Researcher: The site has a phenylalanine on a helix, right beside a loop bearing aspartates. What is the target, and what are we pairing it with?

Modeller: It is a phage protein from Peptostreptococcus, possibly a single domain of it, paired with an 85-residue minibinder. All structures and binding outcomes here are predictions, with no measured affinities behind them.

Researcher: Here is the target: MAKKNVEKKENEAVQERVEELYDKQDFIDNAKELGYERYIVVGALFDCDKDRLSKKELDNLVNKFLRK

And the starting binder: SPEEEELAEALLSALERILPLVEDKEVARLAVRAIISYVRRRRRRGKHLSRKELKEIKRRAADFFPDPSEQEIVRILVEAVEAAN

Co-folded model of the target and the binder:
């Protein structure tokens, strides 16, 4: 597998390779590198039963959590 | 629903009790909101939560307050859920 993790057109195409899954603790531990406060990630994941998620899934959950 | 109102009242009362204990009041408010949402989604048909679900709420609440000095905060939140259950 020679592909890089960043493989997209760079023109706002929402297409991304949805291959990388991380567990909840990884997101919580690295929240600030992702641009979030830790407690926001905890809250976004609070009602999530999946043990592993993509970054896109996390971003969606964070947006949903903050809109309330 | 009356059950949802009782839950919200119990957790908002718990929030007032934990606010002096937290370093960041926004964290406490978000934790209460997350717990209310979780319980509302799982307590369908007027049924109460199981012991397994209550233990899971405790575990997830502890993610908001992971420091051992914060165990009282988690206890107060879980007690409020149990009292409204």
């Amino acid at each position: 597998m020679a592909k890089k993790n960043v493989e997209k057109k760079e023109n706002e195409a929402v297409q991304e390779r949805v291959e990388e899954l991380y567990d909840k603790q990884d997101f919580i531990d690295n929240a600030k590198e992702l641009g979030y406060e830790r407690y926001i990630v905890v809250g976004a994941l609070f009602d999530c039963d999946k043990d592993r998620l993509s970054k896109k899934e996390l971003d969606n959950l964070v947006n949903k959590f903050l809109r309330k | 629903s009356p059950e949802e109102e009782e839950l919200a009242e119990a957790l908002l009362s718990a929030l007032e009790r934990i606010l002096p204990l937290v370093e960041d009041k926004e964290v406490a408010r978000l934790a209460v909101r997350a717990i209310i949402s979780y319980v509302r989604r799982r307590r369908r048909r007027g049924k109460h939560l199981s012991r397994k679900e209550l233990k899971e709420i405790k575990r997830r609440a502890a993610d908001f307050f992971p420091d051992p000095s914060e165990q009282e905060i988690v206890r107060i939140l879980v007690e409020a859920v149990e009292a409204a259950n």

Every change is to the binder, and each round is judged against the incumbent, the best design so far. First comes D24N, in a loop that only grazes the target's Y39. How is predicted binding affected?

Modeller: Positively, so D24N is carried forward. The asparagine still only grazes Y39. It removes a negative charge, but the contacts don't explain the gain.

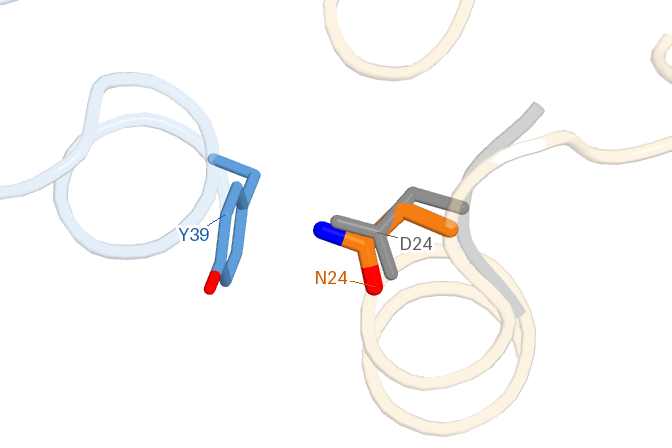
D24N near the target's Y39, with the old side chain gray, the new one orange and target residues blue. Here and below, any dashes link polar atoms that lie close in one sampled model; a bond that most other predictions lack is treated as absent in the text.

Researcher: Next is P66F, at a loop proline that brushes the target's R38. Would the predictions make it worth keeping?

Modeller: No, predicted binding declines. The phenylalanine does rest against R38, but proline restrains the backbone, and losing that restraint may cost more than the contact earns.

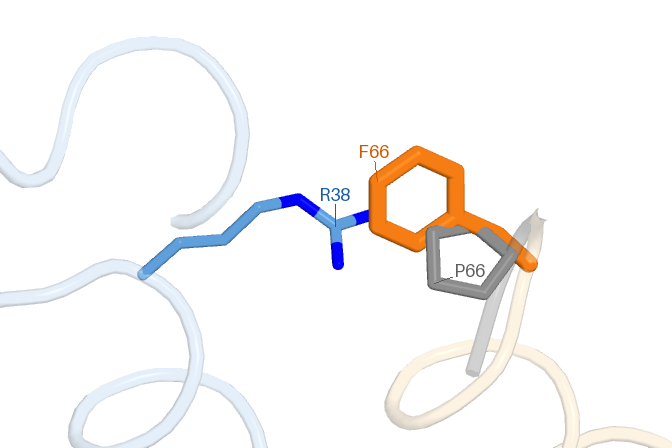
P66F beside the target's R38.

Researcher: Now Y38I+R60Q. The binder's Y38, on helix 2, lies against the target's F46 and D47. Its R60, on helix 3, sits near the target's K24, leans on F46, hydrogen-bonds to that residue's backbone and forms a salt bridge with D49. Would this help or hurt in the model?

Modeller: Hurt, badly, and no reliable pose emerges. Losing both a ring and a positive charge around F46 could be why, though their shares can't be separated.

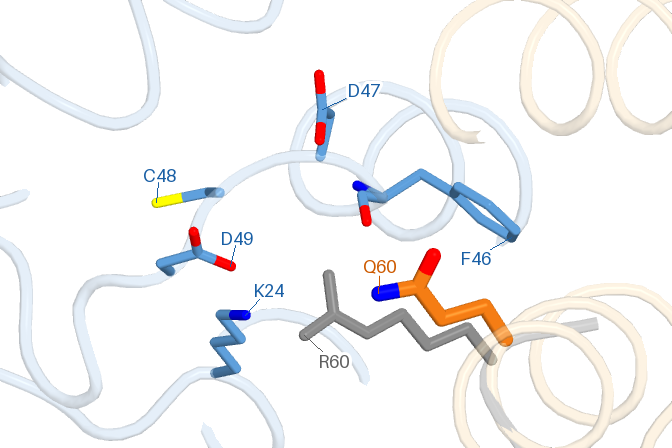
R60Q overlaid on the earlier pose, with the target's K24, F46, D47, C48 and D49.

Researcher: Take N24Q+V27I+R41F. N24 grazes the target's Y39, V27 on helix 2 rests against it, and R41, further along that helix, pairs with the target's D47. The predicted consequence?

Modeller: Decline. Q24 and I27 keep their predecessors' contacts, while F41 hardly reaches D47. The lost salt bridge is the likeliest cause, though it isn't tested alone.

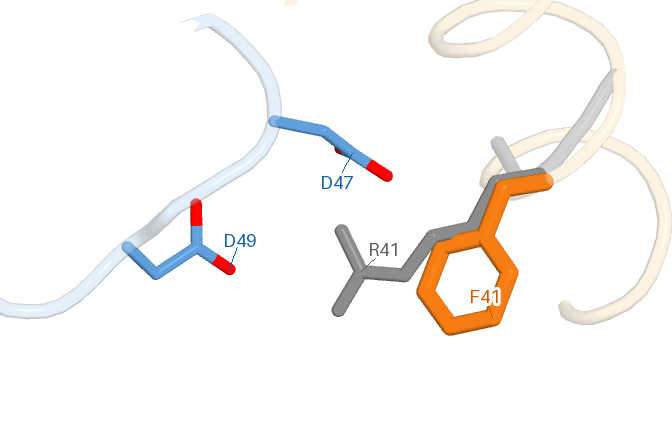
R41F with the target's D47 and D49.

Researcher: Y38F+R60E returns to the binder's tyrosine against the target's F46 and D47, and its arginine spanning F46 and D49. What is the impact on computed binding strength?

Modeller: It falls steeply, and the binder can't be placed with confidence. Y38F removes only a hydroxyl, whereas R60E would put an acid beside the target's D49, so I suspect the charge reversal.

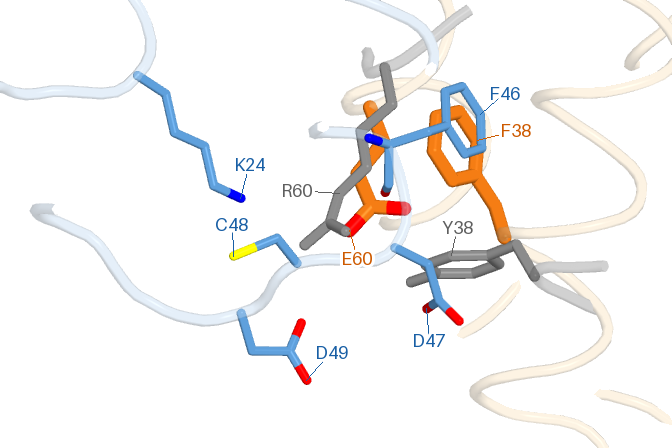
R60E and Y38F overlaid on the earlier pose, with the target's K24, F46, D47, C48 and D49.

Researcher: Then L30M+R33K+A62R. On helix 2, L30 touches the target's Y39 and F65, while R33 lies against F65 and K68 and hydrogen-bonds to the F65 backbone. A62, on helix 3, has no lasting contact. Is this a predicted gain-of-binding variant?

Modeller: Yes, and all three changes join the incumbent. M30 reaches the target's I40 as well as Y39 and F65. K33 stays against F65 and bonds to the backbones of F65 and K68, while R62 finds no steady partner. The binder's A34 also meets F65, though its E26 loses a hydrogen bond to Y39. Flexible methionine may fill this hydrophobic patch better, but the credit belongs to the set.

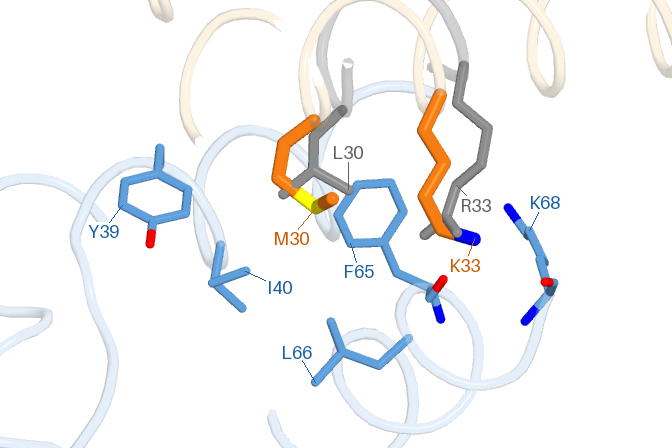
R33K and L30M with the target's Y39, I40, F65, L66 and K68.

Researcher: D63, on helix 3, touches the target's V42 and makes a backbone hydrogen bond to R38. How does D63N affect modelled binding?

Modeller: It doesn't, really, so the incumbent stands. Asparagine keeps both interactions, suggesting that the negative charge contributes little here.

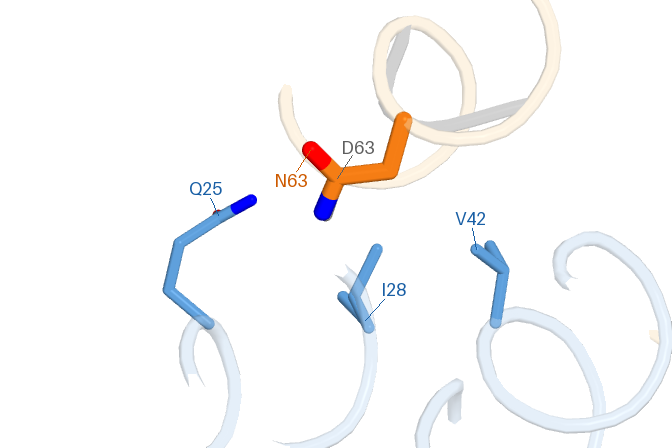
D63N with the target's Q25, I28 and V42.

Researcher: K33 lies along the target's F65 and bonds to the backbone there and at K68. If K33E were adopted, would the model favor keeping it?

Modeller: No, predicted binding weakens. The glutamate holds no steady contact. Arginine and lysine can donate hydrogen bonds to backbone carbonyls and glutamate can't, which probably explains the loss.

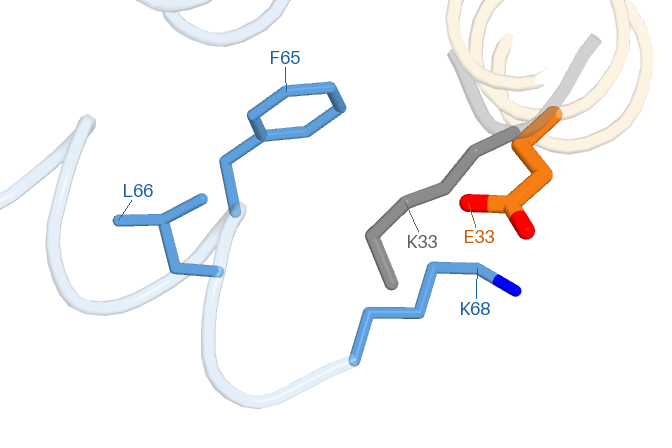
K33E with the target's F65, L66 and K68.

Researcher: What about Y38F alone, where the tyrosine meets the target's F46 and D47? Is it expected to help or hurt?

Modeller: Neither, really, and the tyrosine stays. Phenylalanine makes the same contacts, so the hydroxyl looks dispensable. That points further toward R60E as the trouble in Y38F+R60E, although the incumbent has changed since.

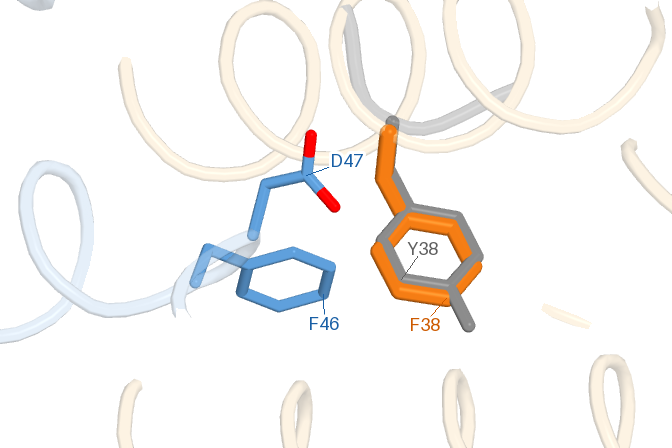
Y38F with the target's F46 and D47.

Researcher: R42, on helix 2, forms salt bridges with the target's D47 and D49. Give me a word for the computed effect of R42D.

Modeller: Decline, and a large one. The aspartate has no stable contact with the target. A short acid replaces a long base facing an acidic loop, presumably turning attraction into repulsion.

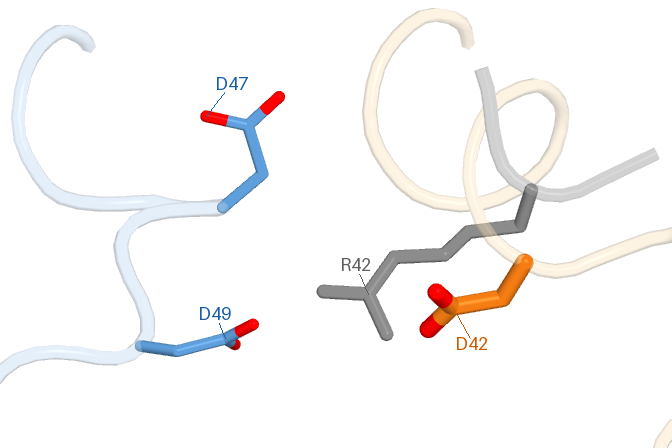
R42D with the target's D47 and D49.

Researcher: A61, on helix 3, just skims the target's F46. What does A61L do to predicted binding strength?

Modeller: It is essentially unaffected, so the alanine remains. Leucine does settle against F46, but other binder residues already surround that ring, so extra contact may add little.

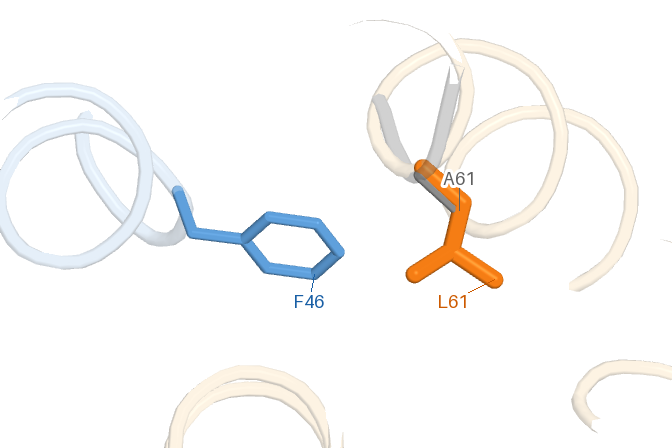
A61L beside the target's F46.

Researcher: Now A61G+D63Y+F64I, all on helix 3. A61 skims the target's F46, D63 meets V42 and R38, and F64 nestles among Y39, V42, G43 and F46. Does the model count this as a gain of binding?

Modeller: No, it predicts a heavy loss, with no trustworthy pose. The target's G43 has no side chain, leaving room that a flat ring may fill better than branched isoleucine. Glycine could also loosen the binder's helix, and the tyrosine's effect is unknown.

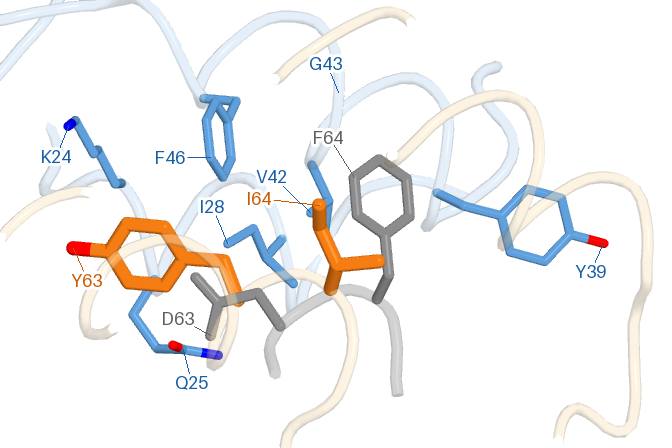
D63Y and F64I with the target's K24, Q25, I28, Y39, V42, G43 and F46.

Researcher: In S37E+D63F, the old serine on helix 2 hydrogen-bonds to the target's K68, and the old aspartate contacts V42 and R38. How does predicted binding respond?

Modeller: Positively, and both changes are kept. E37 gives up the K68 bond and only brushes the target's F65. F63 retains V42 and the backbone bond to R38, and extends to the target's I28. Covering more hydrophobic surface is a plausible reason, though neither change is isolated.

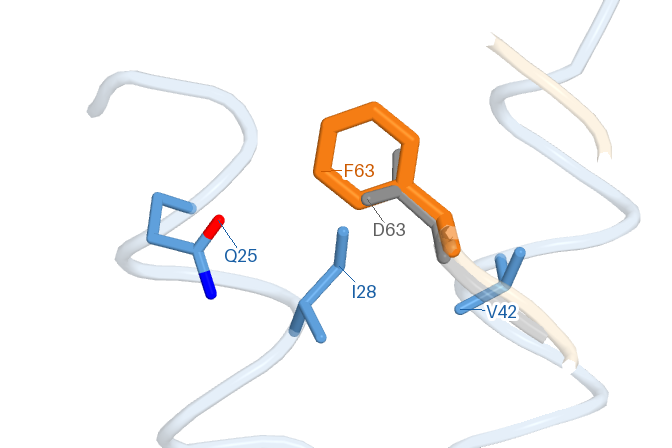
D63F with the target's Q25, I28 and V42.

Researcher: Consider Y38E+I57L+F64Y. Y38 lies against the target's F46 and D47, I57 on helix 3 grazes F46, and F64 sits over G43 among Y39, V42 and F46. Worth adopting, going by the predictions?

Modeller: No, computed binding drops sharply and the placement becomes uncertain. E38 would trade a ring for an acid beside the target's D47, and Y64 might bury a hydroxyl without a partner. Either could be responsible, and I57L can't be judged separately.

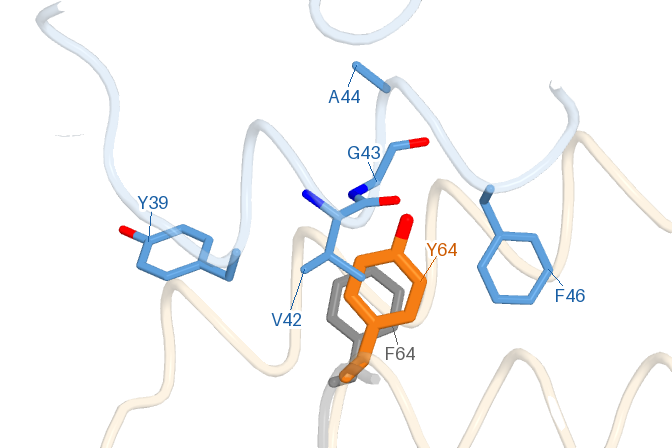
F64Y overlaid on the earlier pose, with the target's Y39, V42, G43, A44 and F46.

Researcher: Next, N24M+M30I+E37I. N24 grazes the target's Y39, M30 contacts Y39, I40 and F65, and E37 brushes F65. Help or hurt, as modelled?

Modeller: Hurt. M24 has no steady contact and I30 misses the target's I40, although I37 lies against D47 and F65. Elsewhere, the binder's A34 loses F65, its Y38 loses D47 and its F63 loses the bond to R38. The binder's F63 and F64 now touch the target's K24, and its E26 nears the target's similarly charged E37. This suggests a shifted, poorer fit that I can't assign to one change.

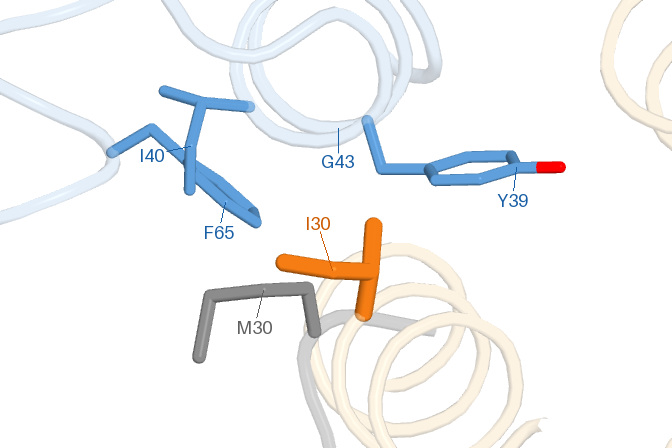
M30I with the target's Y39, I40, G43 and F65.

Researcher: E37M+F64I replaces the glutamate brushing the target's F65 and the ring among Y39, V42, G43 and F46. A verdict on the prediction?

Modeller: Decline, a severe one, without a dependable pose. F64I is common to this round and A61G+D63Y+F64I, which strengthens the suspicion that the ring is needed, without proving it.

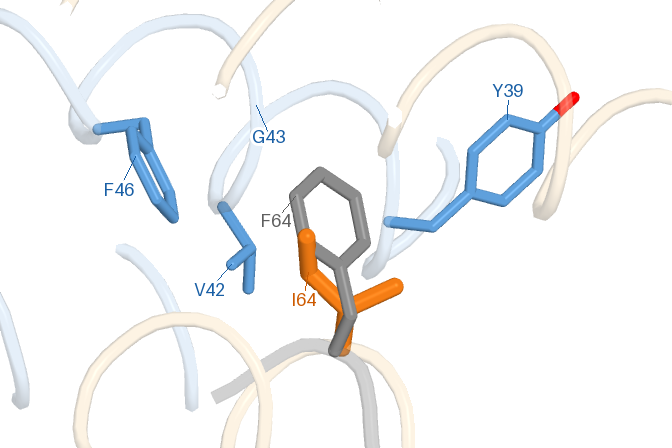
F64I with the target's Y39, V42, G43 and F46.

Researcher: And K33D+E37T+F63E? K33 touches the target's F65 and bonds to its backbone, E37 brushes F65, and F63 covers I28 and V42 with a backbone bond to R38. What is the expected impact on binding strength?

Modeller: It decreases greatly, despite new salt bridges. D33 pairs with the target's K68 but lets go of F65, and T37 merely grazes D47. E63 keeps the old contacts and also pairs with the target's R38. Exposed charge pairs probably can't repay the lost backbone bond and aromatic surface, though the changes are confounded.

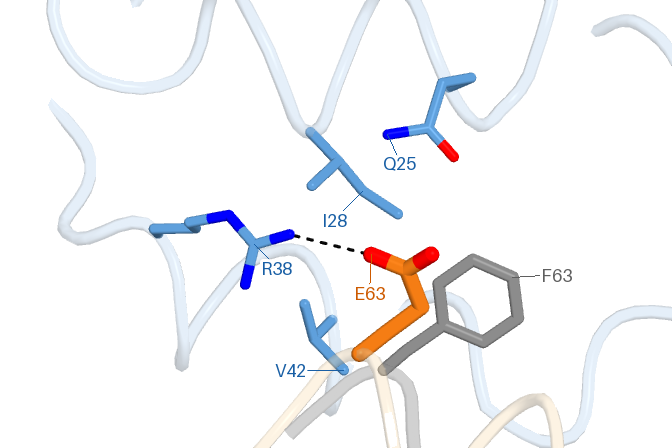
F63E with the target's Q25, I28, R38 and V42.

Researcher: Which design comes out best overall?

Modeller: The one carrying D24N+L30M+R33K+S37E+A62R+D63F, which has a confidently modelled interface and is predicted to bind far better than the start.

Its sequence is: SPEEEELAEALLSALERILPLVENKEVARMAVKAIIEYVRRRRRRGKHLSRKELKEIKRRARFFFPDPSEQEIVRILVEAVEAAN

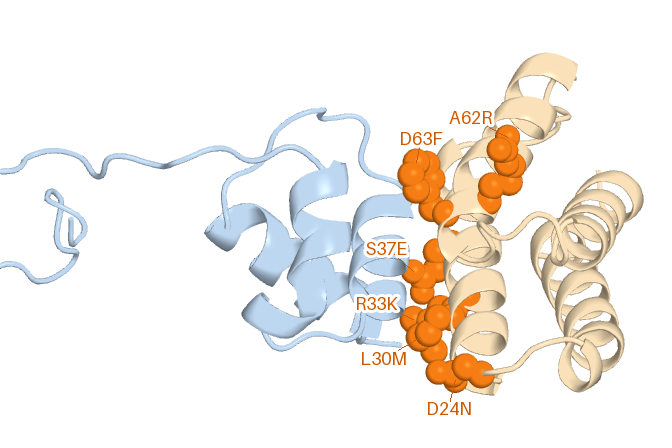
The final complex, with the target pale blue, the binder pale orange and side chains that differ from the start as orange spheres.

Researcher: So what does this target want from a binder?

Modeller: The predictions favor a hydrophobic center flanked by positive charge. That means phenylalanine at binder position 64 over the target's G43, and tyrosine or phenylalanine at 38 against F46, alongside the binder's A34 and I35. They favor arginines at 41, 42 and 60 facing the target's D47 and D49, with the clearest evidence at 42. Position 33 suits a long, basic hydrogen-bond donor for the backbone at the target's F65.

Methionine at 30, reaching the target's I40, and phenylalanine at 63, reaching I28, are also favored, though each arrives with other changes. The predictions argue against acids at 33 and 42, and probably at 38 and 60, and against replacing the binder's P66 with phenylalanine. Every variant that replaces its F64 fares far worse in the model, so that ring is best left in place.